Engineer: The surface this nanobody covers on its target, a DUF7718 domain-containing protein, is a stretch of strands and adjoining loops, with hydrophobic side chains set among charged ones.

The target sequence is: MRITKERIWVHKNEVLDSIEVLEGNKIQFFSYTYKVLSEGSWVPLVRFDNWEIGPHFDKYDENGSLLEQKPCPKKSLKQVAGLVKEFRKNLLTMDISAL

The starting nanobody is: EVQLVESGGGVVQPGGSLRLSCAASGFTLSKDAMYWYRQAAGIERELIASIFVDGSTKYVDSVKGRFTISRDNSENTMYLQMNSLRAEDTGLYYCAKKDRDPGSNDVEEILGSHVWGQGTLVTVSS

Computed backbone of the complex, before any changes:
């Protein structure tokens, strides 16, 4: 079992943090979290992960409270990075489950 | 202080029914995904049912069609209706939520950061 971590810069002061847990060549667990730098702290806004309840996304408020959690199709890191880069200004207000 | 208290467990004949309750305090149950797990002797806890914030549900195959998760937001309480009970359903039943920092990139925090109740025992015995 191997753990990989990566930070992808989506824009100035905006990152997508990746954690993946691999069994052989298969990703067993993933967590891809879009964060923005605000007042010296990285603030998580959206997380895509597949832990326990299958692939889903979470949206958070500025205090870390869960605003929305919905199932979604499984997405790779590359797919999530592309979505975040393309829709970054609208990501919190759009229907992510349609993507 | 976040707390979950399960109740409603007991001894029941095969084919019988039980309804479990999970009373929540210290947070609003409807603003979080909530889960039921069970643990049979000598086995790790198994996730069996989930209810999401939007009210959608998910079940493992072994309980699908027999168990129904629901919630009453005015009572801040989640339920598990268990019908057509079988001997293999015997175990300690837990409700749970995740209590993790959404900004965490620590695998152990993400995978193991649950808030659990004390559990309620269900025994299906002929």

How do the two meet?

Analyst: The binder's CDR3 lies across the strands, while residues from CDR1, CDR2 and the framework gather around the target loop carrying W51, E52 and I53. Numbering runs sequentially along each chain and follows no antibody scheme. Every structure and outcome here is computed, with nothing measured.

Engineer: The start is our working design until a variant outranks it. What does R100Y do in CDR3?

Analyst: R100 forms salt bridges with target D49 and D58, but also sits near the like charge of target R47. The substitution is predicted to be tolerated, ranking about level, so the working design stays. The tyrosine lies against R47 and hydrogen-bonds to it, while binder P102 and S104 lose their backbone hydrogen bonds to that residue. Gains and losses may roughly cancel.

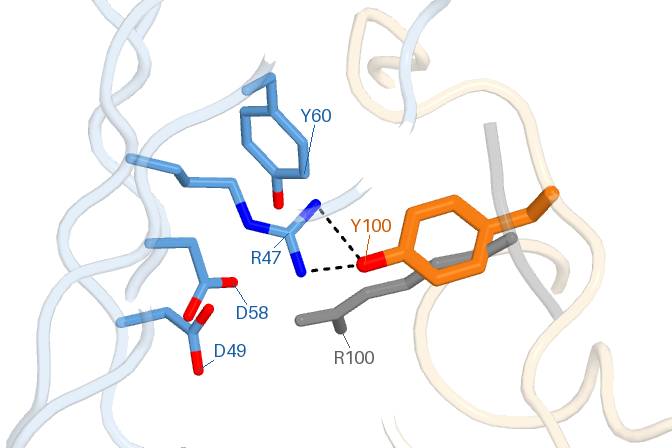
R100Y with target R47, D49, D58 and Y60, showing the old side chain in gray, the new one in orange and target residues in blue. The close-ups each come from a single predicted structure, whose polar contacts are dashed; the discussion ignores those that don't recur across predictions.

Engineer: And K98P, in the same loop?

Analyst: K98 rests against target E52 and forms a salt bridge with it. The variant comes out far behind in the prediction, with no reliable placement on the target. Proline removes the positive charge and constrains the backbone, and either could be responsible.

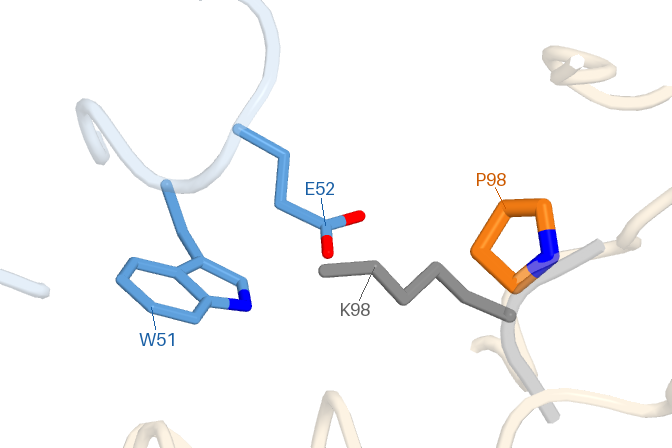
K98P laid onto the earlier design's pose, beside target W51 and E52.

Engineer: What about Y35R in CDR1?

Analyst: Y35 leans on target I53. With arginine there, the design ranks far lower, and the model cannot settle on a bound arrangement. A flexible, charged side chain is probably a poor replacement for an aromatic ring beside a hydrophobic isoleucine.

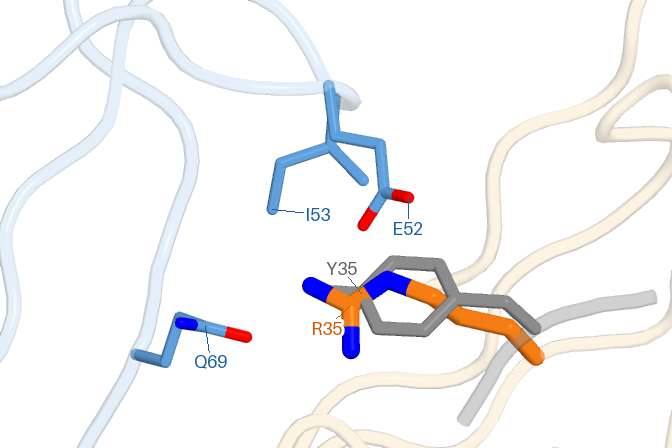
Y35R with target E52, I53 and Q69.

Engineer: How does L111K fare in CDR3?

Analyst: L111 sits against target F29 and W51, with a backbone hydrogen bond to W51. The modelled interface improves, and this becomes the working design. Lysine keeps those contacts, plausibly laying its hydrocarbon stem along the rings while its charged tip stays in water. Elsewhere the binder's grip shifts: K31 gains a backbone hydrogen bond to target S65, F52 meets target L66, and V53 meets target L67. In exchange, binder Y35 and F52 leave target I53, and F52 also leaves target P71. The local contacts do not explain that shift.

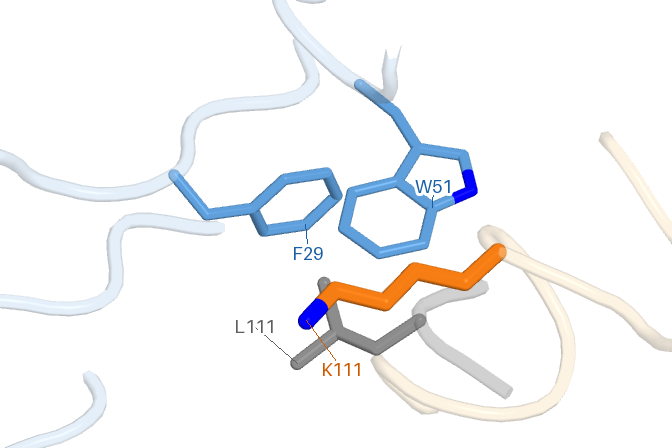
L111K with target F29 and W51.

Engineer: Suppose A33V in CDR1 and K58N in CDR2 come together.

Analyst: A33 touches target L66, and K58 only grazes target I53 and P71. The pair ranks lower. Valine contacts target I53 and Q69, while asparagine finds no stable partner. Binder Y35 and F52 return to their earlier contacts, and the recently gained ones with target S65, L66 and L67 disappear. That reversal may be the cost, though it cannot be assigned to either substitution.

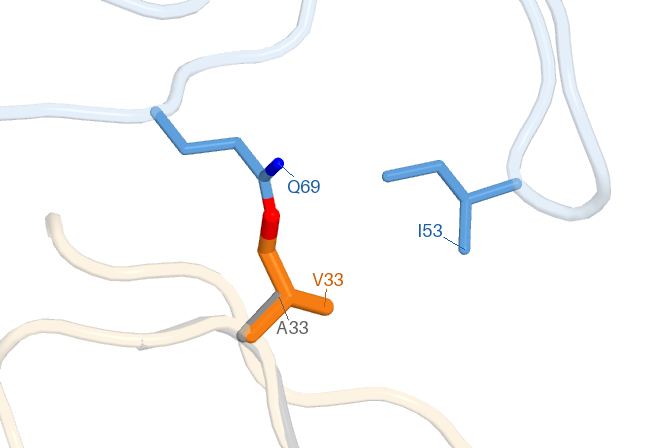
A33V with target I53 and Q69, the old binder laid onto the new pose.

Engineer: Back at position 100, what happens with R100W?

Analyst: The arginine still pairs with target D49 and D58, close to target R47. Tryptophan is predicted to be very damaging, and no dependable pose emerges. Since tyrosine is tolerated in the starting design, losing the charge seems an incomplete explanation. The larger double ring may simply not fit.

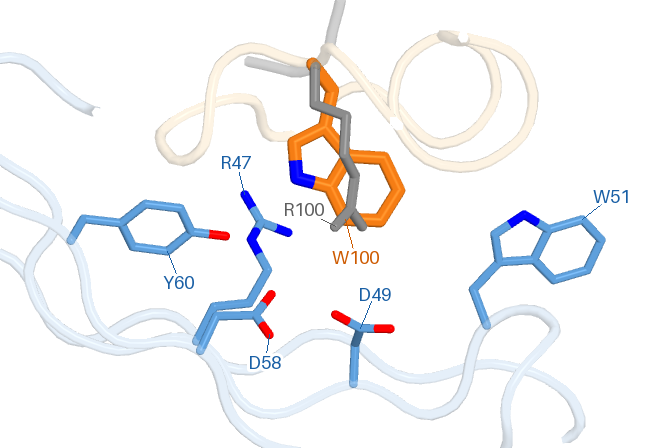
R100W with target R47, D49, W51, D58 and Y60.

Engineer: And K111F?

Analyst: K111 lies along target F29 and W51 and makes the backbone hydrogen bond to W51. This variant is much less likely to bind, by the model, which gives it no trustworthy position. Leucine and lysine are both accommodated here, so the trouble is more likely the rigid ring than hydrophobicity itself.

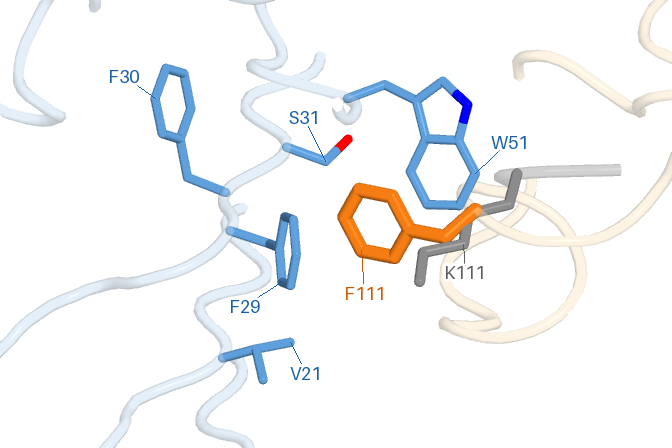
K111F with target V21, F29, F30, S31 and W51.

Engineer: What does K58R do in CDR2?

Analyst: K58 makes only glancing contact with target I53 and P71. Arginine comes out ahead in the prediction and joins K111 in the working design. It settles against both residues, while binder F52 gains contact with target E68 and binder V53 gains a backbone-to-backbone hydrogen bond with target L67. The charge is unchanged, so the benefit probably comes from arginine's longer reach and broad, flat end.

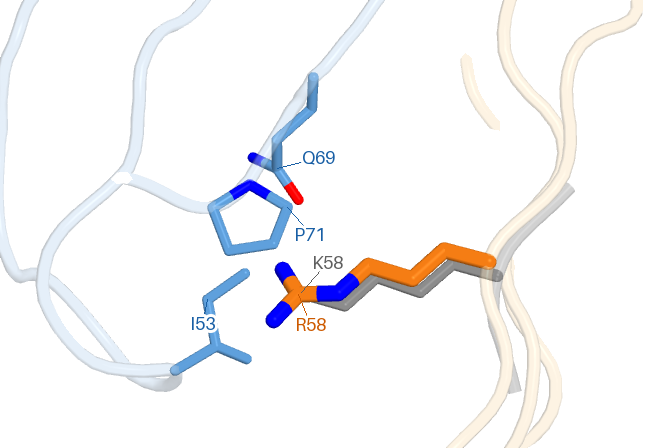
K58R with target I53, Q69 and P71.

Engineer: Staying in CDR2, how about V53F with D54L?

Analyst: V53 contacts target L66 and L67 and hydrogen-bonds to both, backbone to backbone. D54 does the same with L67, near the like charge of target E68. The variant ranks far lower and has no credible docked structure. Any relief of repulsion is apparently outweighed, perhaps because bulkier side chains disturb the backbone pairing. The two effects cannot be separated.

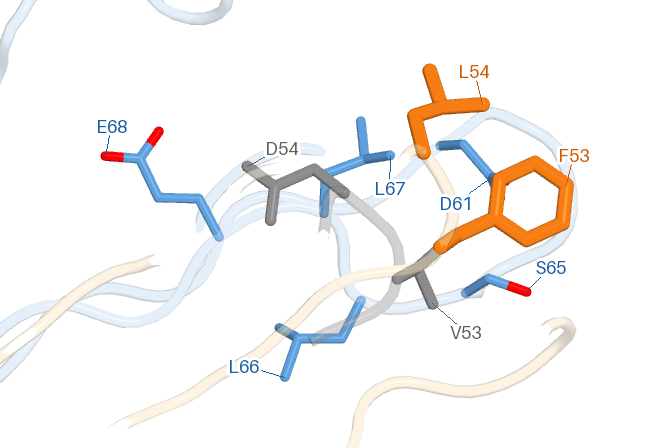
V53F and D54L with target D61, S65, L66, L67 and E68.

Engineer: And next door, F52W?

Analyst: F52 rests on target L66, E68 and Q69. The modelled interface deteriorates sharply. Tryptophan contacts target I53, H56, Q69 and K70, and although binder I110 picks up target F29, binder K31 and V53 lose their backbone hydrogen bonds along target S65 to L67. The bigger ring seems to pull the binder away from that segment.

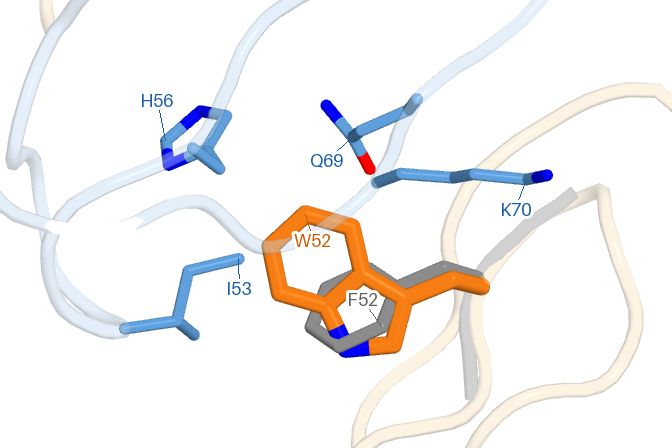
F52W with target I53, H56, Q69 and K70, the old binder laid onto the new pose.

Engineer: What about D106L in CDR3?

Analyst: D106 just brushes target I19. Leucine puts the design far behind in the prediction, leaving its placement uncertain. So faint a contact does not explain this. The aspartate might help shape the loop or favor exposure to water.

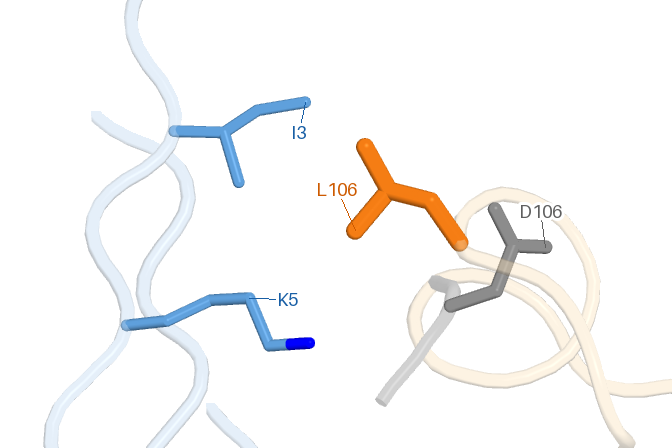
D106L with target I3 and K5.

Engineer: How does K111F fare now that the binder carries R58?

Analyst: K111 has the same contacts with target F29 and W51 as before. Phenylalanine again ranks far lower, this time with a pose to inspect. It keeps the packing and backbone hydrogen bond with W51 but loses F29. Elsewhere the binder gains contacts with target E52, I53 and G64, yet V107 leaves target V21, F52 leaves target E68, and V53 loses its hydrogen bond to target L67. An ill-fitting ring may shift the whole binder.

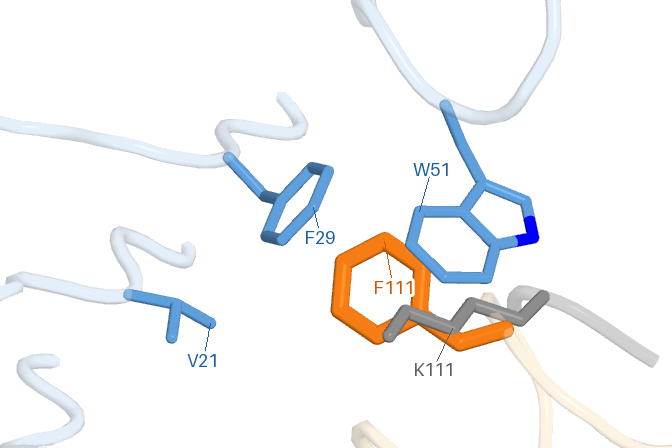
K111F with target V21, F29 and W51.

Engineer: What happens with P102W in CDR3?

Analyst: P102 nestles against target P44 and Y60. The substitution is predicted to be highly damaging. Tryptophan touches target Y60 and G64 and makes a backbone hydrogen bond to target R47, but gives up P44. Binder F52 again loses target E68, and binder V53 its hydrogen bond to target L67. Proline's compact ring probably holds the loop in a shape that suits this surface.

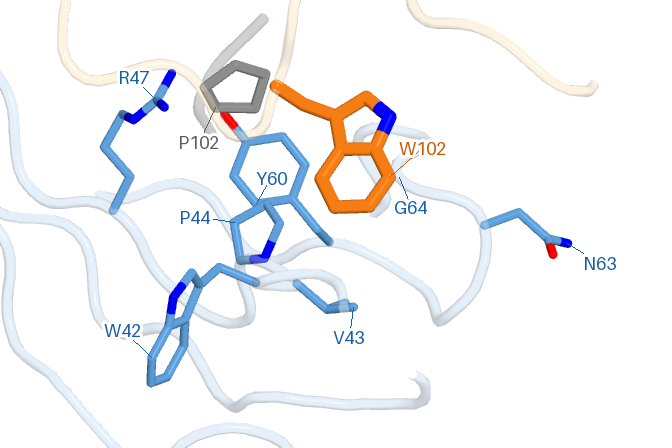
P102W with target P44, R47, Y60, G64 and their neighbors.

Engineer: And K31S in CDR1 together with R100Y?

Analyst: K31 makes a backbone hydrogen bond to target S65. R100 now has a salt bridge with target D58 and remains near target R47. The pair is predicted to be advantageous, and both enter the working design. Serine keeps the bond to S65, and tyrosine lies against target Y60. Removing repulsion near R47 while adding aromatic contact could help. However, R100Y alone is neutral in the starting design and K31S never appears alone, so neither can take the credit.

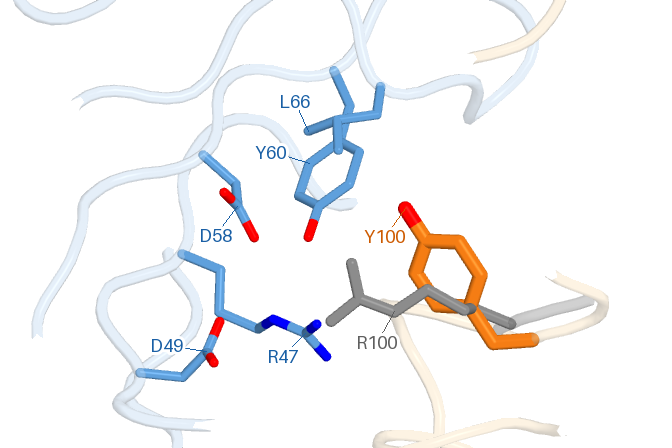
R100Y with target R47, D49, D58, Y60 and L66.

Engineer: What does K98N do?

Analyst: K98 holds its salt bridge to target E52. With asparagine, the binder is far less likely to bind, by the model. It adopts a different pose, where the new residue only skims target I8 and A81. Asparagine lacks proline's backbone constraint but also removes the charge, which suggests that the salt bridge anchors the pose.

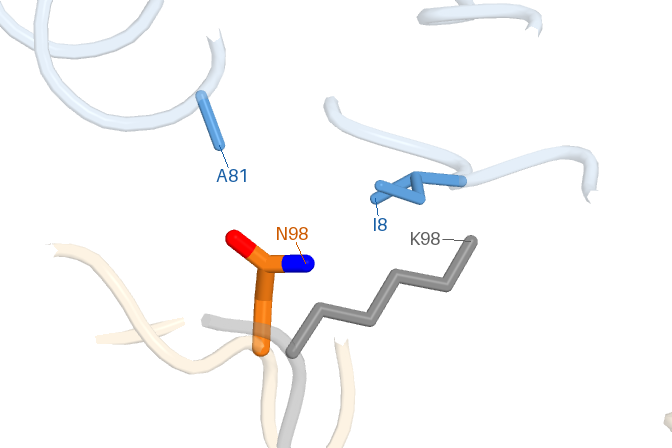
K98N with target I8 and A81, the old binder laid onto the new pose.

Engineer: How about Y100W with H114Y, both in CDR3?

Analyst: Y100 sits on target Y60, and H114 is only lightly in touch with target E52. This variant ranks far lower, with no convincing complex. That agrees with tryptophan being too bulky at position 100, although H114Y may contribute too.

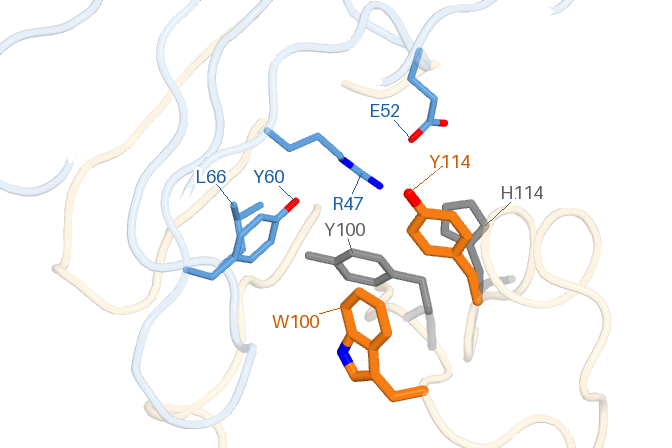
Y100W and H114Y laid onto the earlier design's pose, with target R47, E52, Y60 and L66.

Engineer: And G103D, in the same loop?

Analyst: G103 makes a backbone hydrogen bond to target K35. The modelled interface deteriorates greatly. Aspartate keeps that bond, adds a salt bridge with K35 and touches target P44. Binder L47 gains target E52, while binder F52 loses target E68. These contacts do not account for so large a drop. The loop may need a backbone conformation that glycine adopts most easily.

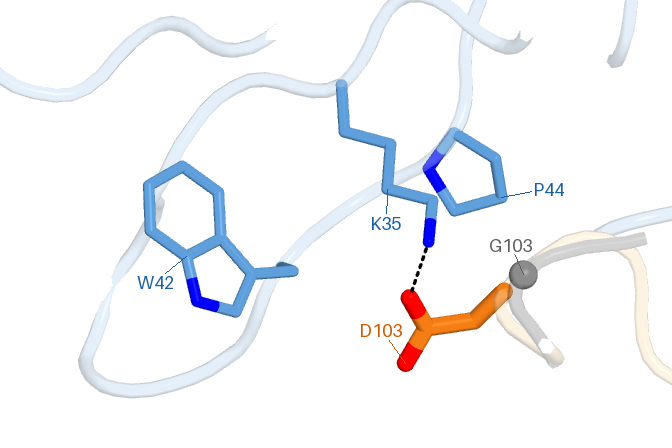
G103D with target K35, W42 and P44.

Engineer: What about K111H?

Analyst: K111 still spans target F29 and W51, with its backbone hydrogen bond to W51. Histidine comes out behind in the prediction. It touches W51 but loses F29 and the hydrogen bond. Binder V107 also leaves F29, and binder I110 loses a backbone hydrogen bond to target R47. As with phenylalanine, a ring seems less suited here than a flexible chain.

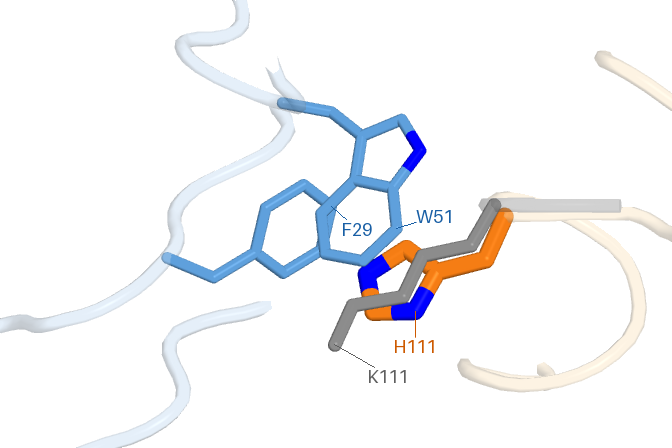
K111H with target F29 and W51.

Engineer: Which design stands highest overall?

Analyst: The one carrying K31S, K58R, R100Y and L111K. It ranks far higher than the start, and its interface is predicted with confidence.

Its sequence is: EVQLVESGGGVVQPGGSLRLSCAASGFTLSSDAMYWYRQAAGIERELIASIFVDGSTRYVDSVKGRFTISRDNSENTMYLQMNSLRAEDTGLYYCAKKDYDPGSNDVEEIKGSHVWGQGTLVTVSS

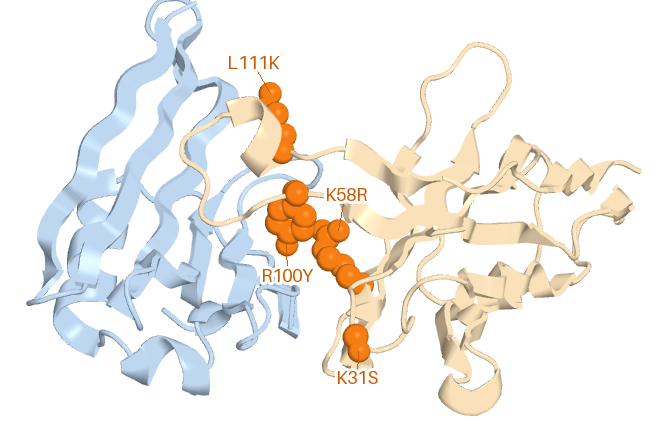
The whole final complex, with the target in pale blue, the binder in pale orange and side chains that differ from the start as orange spheres.

Engineer: So what does this target want from a binder?

Analyst: Around the target's W51 to I53 loop, the predictions favor a positive charge at binder position 98 to pair with target E52, which binder Y37 also hydrogen-bonds. They favor lysine at 111 along target F29 and W51, and arginine at 58 reaching target I53 and P71.

Along target S65 to Q69, they favor backbone pairing through binder V53 and D54, with phenylalanine at 52. Across the strands, CDR3 does best with proline at 102, glycine at 103 and aspartate at 106, while its V107 and I110 cover hydrophobic target residues including I3, I19 and V21. Tyrosine at binder position 100, against target Y60, is favored in company with serine at 31.

In the binder, the predictions argue against losing the charge at 98, arginine at 35, aromatic rings at 111, tryptophan at 52, 100 or 102, and enlarging 53 and 54 together. Extra local contacts often accompany a lower rank here, so the predictions appear to favor side chains that preserve the shape of CDR3 and the backbone pairing of CDR2.